# A minibinder on the surface of signal peptidase I

The surface covered by this binder was a patch of strands, bordered by loops and short helices, on signal peptidase I from Enterobacterales. It offered exposed backbone, nonpolar side chains and scattered charges to a minibinder of 69 residues.

Target sequence: MHLKKLYKRISKKKRGWGRQSLYMLIIVATVAPASHYILNRFSIGIDPQNYPCLPEHRIYLIDKMDKDIQKGKIFAFRSEYISSIAIKFIDGVAGDKVRVNPEETTVNELMVGEGLLLARESGHTEQELQREGIIPAGHIWLMGRTKVSFDSRYWGVLPIENVIGRAYPIW

Starting binder sequence: SLKYNHMYNIKDGKFTLFIDNEEGAEEIDRVFKKHGIKYKAKEKEAADGSIYYTFEYDKKDWDILKKYL

Structure prediction before any mutation:
């Protein structure tokens, strides 16, 4: 076999920019669907520092494909009572008994919140906010874990369609 | 007291009563009419297919209605 044949094999290998284009197509074909899935499934939520609802974390990963309602877990939601996406615990579901008093809020006789410190800021009296009831079908009760959380103590129940997804702490 | 699941929300000087049973909704509708209270009633469907009823009224009338809740 002659040097011309070896040189031609070397030249074919160095003319591999078509092969580099194939590698780029494979990378794009892999990364694009994966990126599309991730961006459609996940988002980032922030619990503001000036009126924090949750004491330990400020930044949350929201899984928009997990809307399985679970008591005691953190969710992101939209509300007509809050102008931005909010992050809170779901502490009550349909059939649960809620009692709101100036000292504490309970769900099925278990304390889920303390105080009504934002009553005046919400434009209501503590007497107006004092209530006892059973959460109706298709609705949830939302609580933060701080005394300054603006949550269901002040506005009441939300329909389950307002849930955006399960929230996990990042930072 | 009303025997059906109920709760109320508060916004902009108005109360919204939520009831998840038709009989309870009819019962409270009669209470609103008995006392001549102005209200807005709606039937809605939640995302899980549950049917519920809302009664929106001015917060000035809460002292009358809380006797029935």
């Amino acid at each position: 076999m002659h040097l011309k044949k070896l040189y031609k094999r070397i030249s074919k290998k160095k003319r591999g920019w078509g092969r580099q284009s194939l590698y780029m197509l494979i990378i794009v074909a892999t990364v694009a669907p994966a990126s599309h899935y991730i961006l459609n499934r996940f988002s980032i939520g922030i619990d503001p520092q000036n009126y924090p609802c949750l004491p330990e974390h400020r930044i949350y990963l929201i899984d928009k494909m997990d809307k399985d309602i679970q008591k005691g877990k953190i969710f992101a939601f939209r509300s007509e009572y809050i102008s931005s996406i909010a992050i809170k615990f779901i502490d009550g579901v349909a059939g649960d008994k809620v009692r709101v008093n100036p000292e504490e809020t309970t769900v099925n006789e278990l304390m889920v919140g303390e105080g009504l410190l934002l009553a005046r800021e919400s434009g209501h009296t503590e007497q107006e906010l004092q209530r006892e009831g059973i959460i109706p079908a298709g609705h949830i009760w939302l609580m933060g874990r701080t005394k300054v959380s603006f949550d269901s103590r002040y506005w009441g129940v939300l329909p389950i369609e307002n849930v955006i997804g399960r929230a996990y702490p990042i930072w | 007291s009303l025997k059906y699941n109920h709760m109320y929300n508060i916004k902009d000087g108005k109360f919204t009563l939520f009831i998840d049973n038709e009989e309870g909704a009819e019962e409270i509708d009669r209470v609103f009419k008995k006392h001549g209270i102005k209200y807005k009633a709606k039937e809605k469907e939640a995302a899980d297919g549950s049917i519920y009823y809302t009664f929106e009224y001015d917060k000035k009338d809460w002292d009358i209605l809380k006797k029935y809740l």

All structures and binding effects described here were predicted by computation, and none was measured. Each round made substitutions in the best design so far, and they were carried forward only if the variant ranked higher.

## The first strand and nearby loops

Round 1, Asn9Val/Lys66Glu, likely lost heavily on binding against the starting design. Binder Asn9, in the first strand, had hydrogen-bonded to target Tyr81 and the backbone of Val157, while Lys66, in the binder's second helix, only grazed target Gln127. Valine cannot make side-chain hydrogen bonds, a plausible cause, but the variant could not be placed reliably on the target.

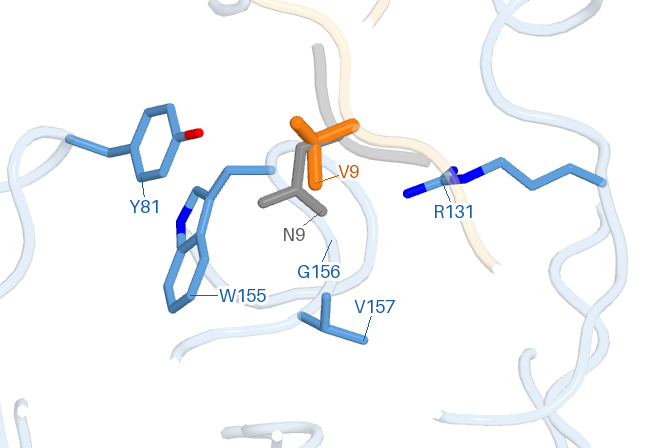
Asn9Val near target Tyr81, Trp155 and Val157, with the old side chain gray, the new one orange and target residues blue. These views use one predicted model apiece and draw its polar contacts as dashes; the text follows the consensus of the predictions, so the two can differ.

Round 2, Asn5Arg/Ala47Leu, made no appreciable difference to predicted complex formation and was not kept. In the binder's loops, Arg5 lay against target Ile134 as asparagine had, and Leu47 retained alanine's contacts with target Ile160 and Glu161. Neither longer side chain found a new partner.

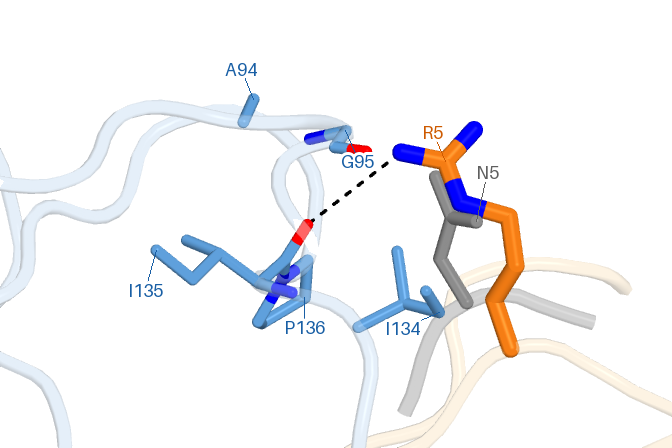
Asn5Arg beside target Ile134, Ile135 and Pro136.

In round 3, the predicted binding outcome for Asn9Lys/Asp48Leu was a large loss. Binder Asp48 had rested against target Ile160, and Asn9 had fitted among target Tyr81, Trp155, Gly156 and Val157. A long, charged lysine may have suited that site poorly, although no dependable model of the complex emerged.

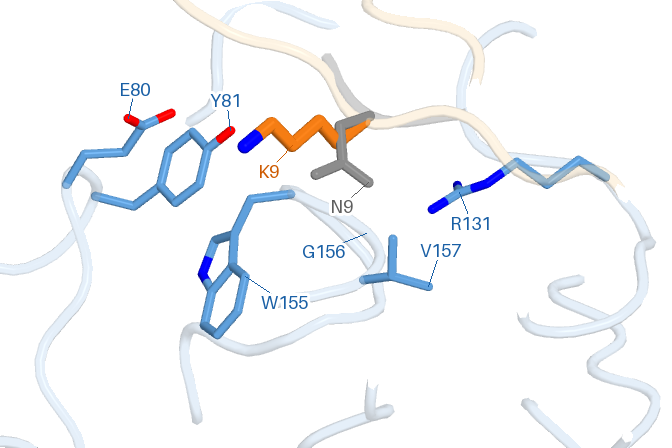
Asn9Lys among target Tyr81, Trp155, Gly156 and Val157.

The prediction for round 4 placed Met7Phe/Ile10Ser far below the starting design. Binder Met7 had occupied a largely nonpolar site including target Val98, Trp141 and Val157, while binder Ile10 touched target His124 and Leu129. A rigid ring might have crowded the first site, or a small polar serine underfilled the second; the variant's placement was too uncertain to tell.

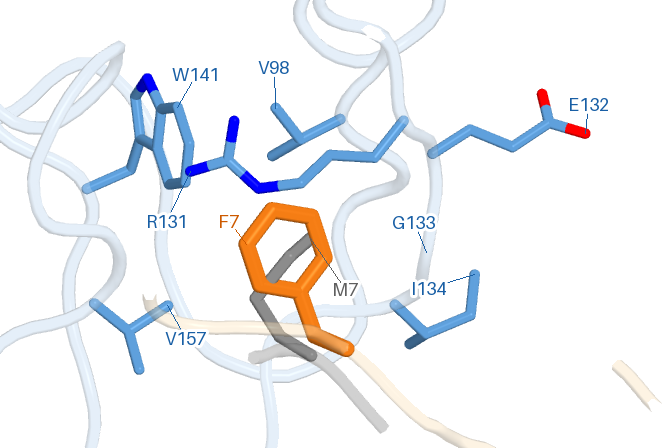
Met7Phe near target Val98, Trp141 and Val157.

Put simply, Tyr8Leu/Ser50Glu in round 5 was expected to make the binder stick more tightly, and it became the best design so far. Binder Leu8 gave up tyrosine's hydrogen bonds to the target backbone at Glu128 and Gln130, but kept its packing and backbone hydrogen bond with Arg131. Binder Glu50 touched target Ala137 as serine had. Elsewhere, binder Met7, Ile10 and Lys59 gained packing, while Asn9 and Lys11 lost some hydrogen bonding. The strand may have settled differently, but neither substitution could be credited alone.

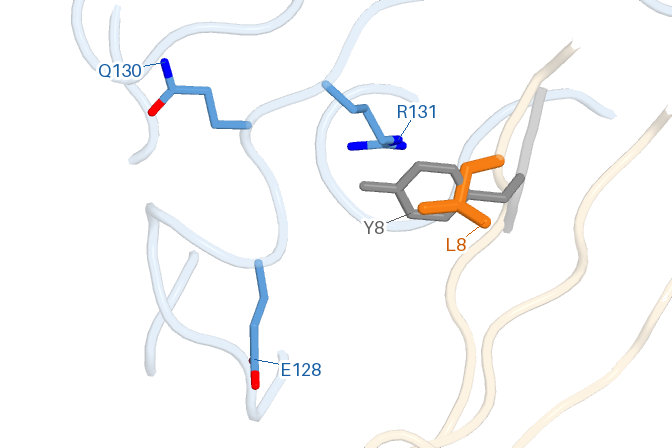
Tyr8Leu beside target Glu128, Gln130 and Arg131.

For Asn5Val/His6Tyr in round 6, the computed binding outlook was strongly negative. Binder Asn5 had leaned on target Ile134, and binder His6 had paired with that residue backbone to backbone. Tyrosine can in principle make the same bond, so the old contacts did not explain why the variant lacked a reliable bound arrangement.

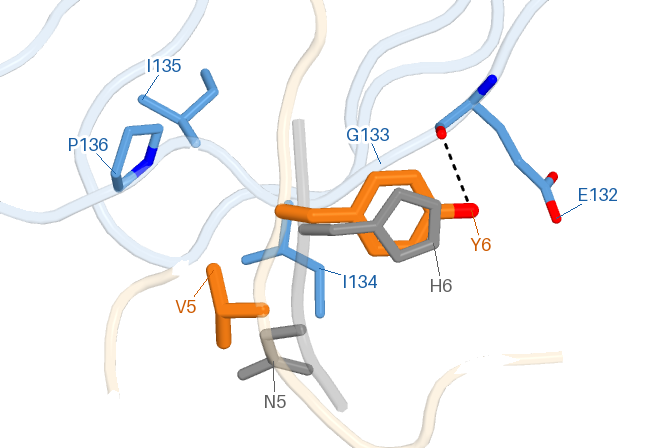
His6Tyr and Asn5Val along the target segment from Glu132 to Pro136.

## The second helix and second strand

Against the best design so far, Lys59Glu/Lys66Arg in round 7 likely lost on binding by a wide margin. Binder Lys59 had formed a salt bridge with target Glu128. Glu59 hydrogen-bonded to target His124 but brought a negative charge close to Glu128, suggesting that repulsion had replaced attraction. At binder position 66, a hydrogen bond moved from the backbone of target Gln130 to that of Gln127.

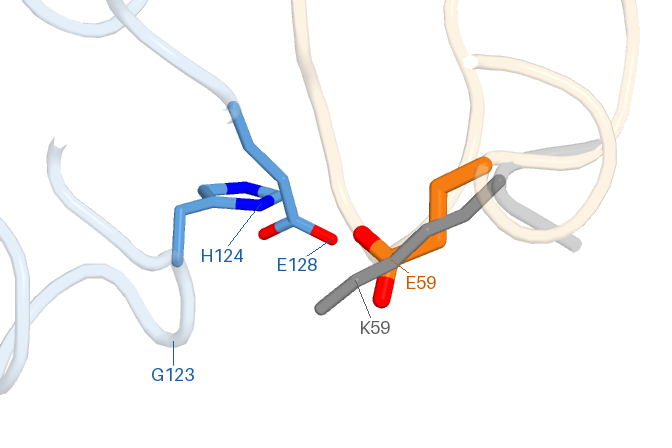
Lys59Glu near target Gly123, His124 and Glu128.

Round 8, Phe18Ile/Glu50Ser, brought a predicted gain in complex formation and was carried forward alongside Leu8. In the binder's second strand, Ile18 kept phenylalanine's contacts with target Pro136 and His139 but no longer reached Val157. The restored Ser50 still touched target Ala137. Binder Asp20 gained packing on target Pro136 and a hydrogen bond to the Ala137 backbone, so the smaller side chains may together have let this target loop sit more comfortably.

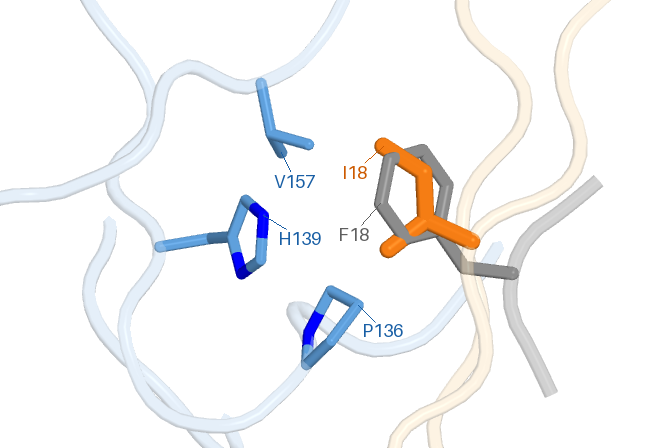
Phe18Ile beside target Pro136, His139 and Val157.

## The strand's contacts and the flanking rim

In round 9, the modelled binding outcome for Asn9His/Ala47Gly was a large loss. Binder His9 still hydrogen-bonded to target Tyr81, but bonded to the backbone of Trp155 instead of Val157, and its binder neighbour Ile10 lost its backbone pairing with Trp155. The ring may have disturbed the strand's alignment. Binder Gly47, lacking a side chain, also gave up packing on target Ile160 and Glu161.

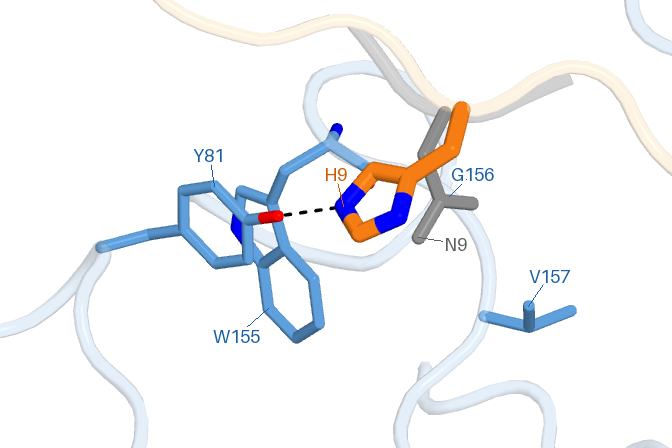
Asn9His among target Tyr81, Trp155, Gly156 and Val157.

The prediction for round 10 placed Asp20Ala/Ala47Arg below the best design so far. Binder Ala20 still touched target Pro136 but lost aspartate's packing and hydrogen bond with Ala137. Binder Arg47 added a hydrogen bond to the backbone of target Ile160, yet put its positive charge near target Lys67. Either the missing bond or the repulsion could have outweighed that addition.

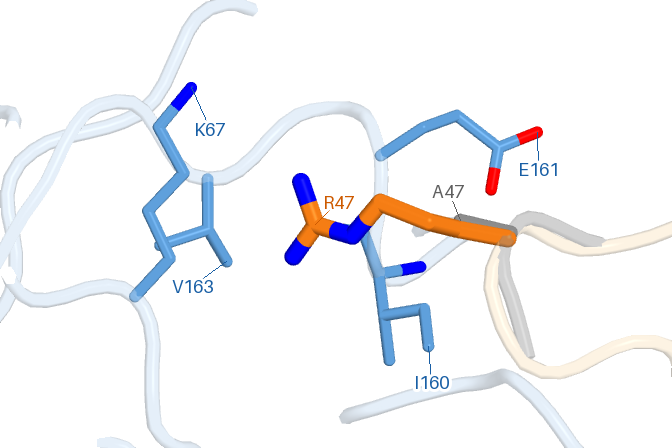
Ala47Arg near target Lys67, Ile160 and Glu161.

Asn9Thr/Glu45Asp, in round 11, was expected to make the binder stick much less tightly. Binder Thr9 touched target Trp155 but made neither of asparagine's hydrogen bonds, and neighbouring Leu8 and Ile10 lost packing. Binder Asp45 gave up only a glancing contact with target Glu161. Together with the valine, lysine and histidine variants, this suggested that the site needed asparagine's particular reach and amide group.

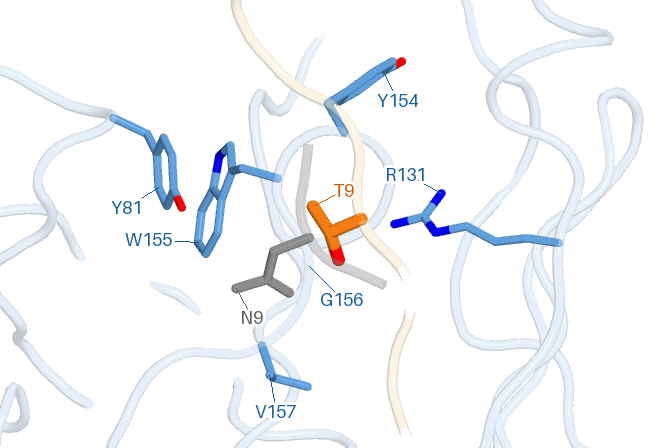
Asn9Thr beside target Tyr81, Trp155 and Val157.

For Met7Trp/Tyr52His in round 12, the predicted binding outlook was strongly negative. Binder Trp7 reached beyond methionine's partners to target Val100, Arg131 and Glu132, and binder His52 added a hydrogen bond to the backbone of target Ala137. However, binder Ile10 lost its backbone pairing with target Trp155. The bulky indole may have propped the strand away, a cost that extra contacts need not repay.

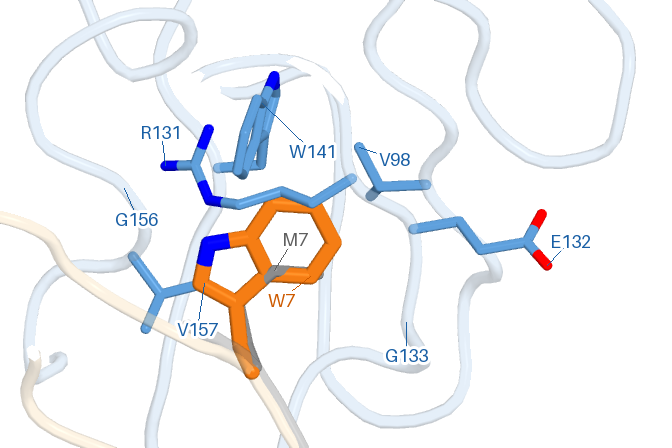
Met7Trp among target Val98, Arg131, Glu132, Trp141 and Val157.

## Around target Glu128 and Arg131

Round 13, Leu8Phe/Ala46Ser, likely tied on binding with the best design so far and was set aside. Binder Phe8 kept leucine's packing and backbone hydrogen bond with target Arg131, and binder Ser46 touched target Gly138 as alanine had. Position 8 apparently had room for a ring.

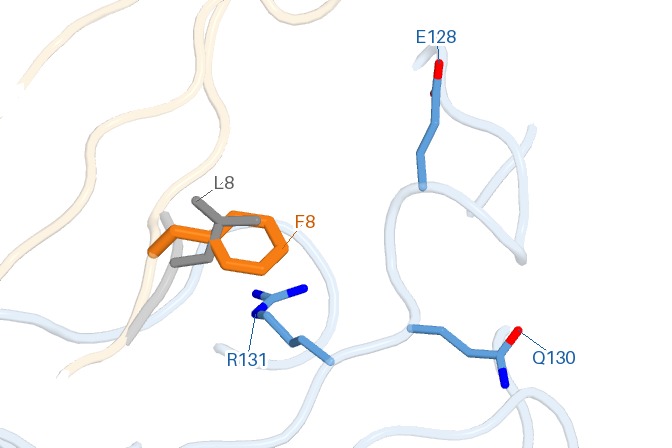
Leu8Phe near target Glu128, Gln130 and Arg131.

Round 14, Phe15Val/Lys59Arg, left predicted complex formation about the same and was not kept either. Binder Phe15 had only brushed target Glu128, and valine made no lasting contact. Binder Arg59 preserved the salt bridge to Glu128, suggesting that either positive side chain could serve where glutamate had not.

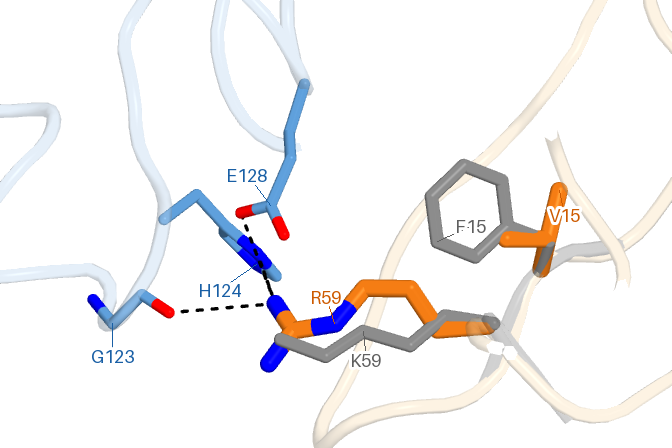
Lys59Arg and Phe15Val near target Gly123, His124 and Glu128.

In round 15, the computed binding outcome for Leu8Val/Leu65Val was a gain, and both substitutions were carried forward. Binder Val8 made the same contacts with target Arg131 as leucine, while position 65, in the binder's second helix, had no persistent target contact before or after. The contacts did not explain the improvement. Valine's preference for strands might have helped at position 8, but that was not tested separately.

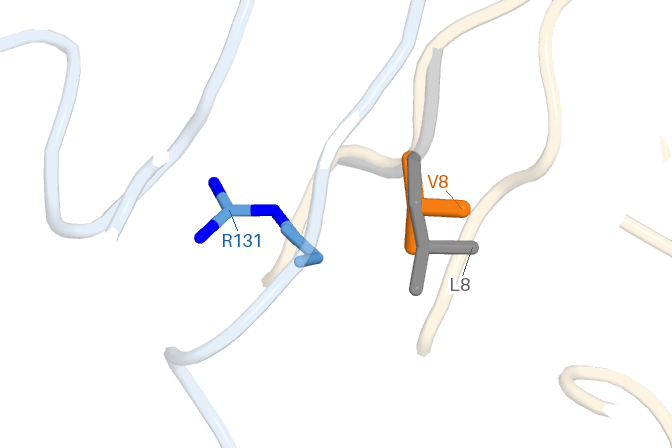
Leu8Val beside target Arg131.

## The nonpolar contacts and the target's Pro136 loop

The prediction for round 16 placed Ile10Leu/Asp20Leu far below the best design so far. Binder Leu10 retained isoleucine's partners, whereas Leu20 lost the hydrogen bond to target Ala137 and only skimmed that loop. The binder shifted, losing the packing of its Val8 on target Arg131 and the bond from its Ala47 backbone to target Glu161. As in round 10, removing aspartate may have released an anchor, although the altered branching at position 10 could also have mattered.

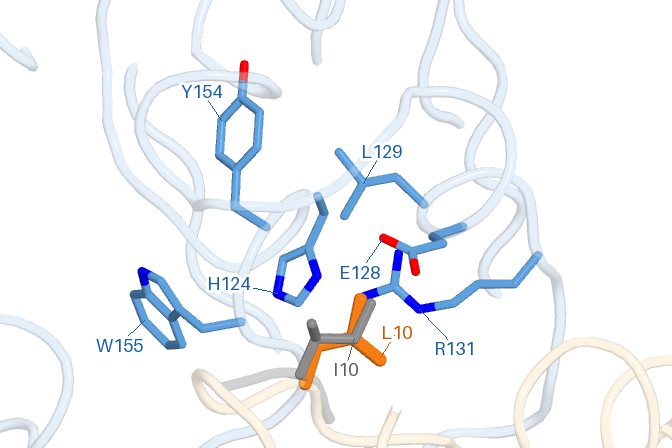
Ile10Leu among target His124, Leu129, Arg131 and Trp155.

Put simply, Met7Lys/Ile18Tyr in round 17 was predicted to make the binder stick far less tightly. Binder Met7 had nestled against target Val98, Trp141 and Val157, and binder Ile18 against target Pro136. No trustworthy complex was obtained, but burying lysine's charge would probably have been costly, and tyrosine restored bulk at position 18.

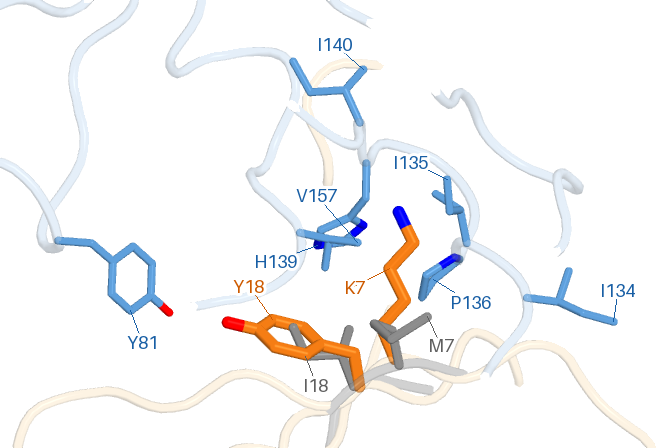
Met7Lys and Ile18Tyr laid onto the earlier design's pose, near target Ile134, Pro136, His139 and Val157.

## The whole interface

The best design overall came from round 15. It differed from the start by Tyr8Val/Phe18Ile/Leu65Val, ranked far above it in predicted binding, and had a confidently modelled interface.

Final binder sequence: SLKYNHMVNIKDGKFTLIIDNEEGAEEIDRVFKKHGIKYKAKEKEAADGSIYYTFEYDKKDWDIVKKYL

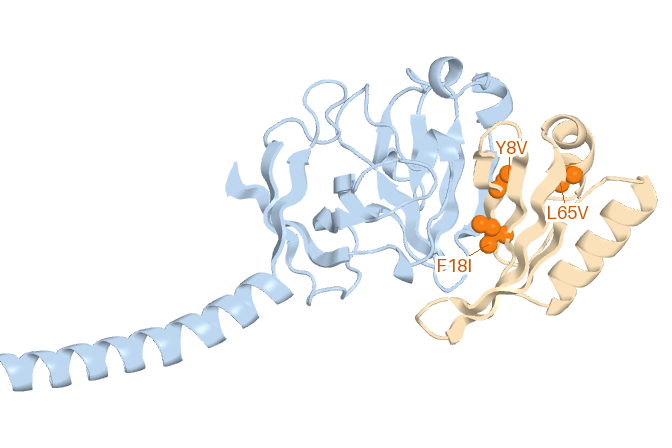
The final complex, with the target pale blue, the binder pale orange and side chains that differ from the start as orange spheres.

The predictions favored a binder whose first strand paired its backbone with target Ile134 and Trp155, through binder His6 and Ile10. Along that strand, they favored flexible, nonpolar methionine at 7, asparagine at 9 to bond with target Tyr81 and Val157, and isoleucine at 10. Around it, they favored aspartate at 20 for the target's Ala137 backbone and a positive side chain at 59 facing target Glu128. Compact, branched nonpolar residues at binder positions 8 and 18 accompanied the gains.

Because substitutions came in pairs, these preferences remained inferences. The predictions argued against rings or charge at binder position 7, replacing Asn9 or Asp20, placing like charges near target Glu128 or Lys67, and adding side-chain contacts at the expense of backbone pairing.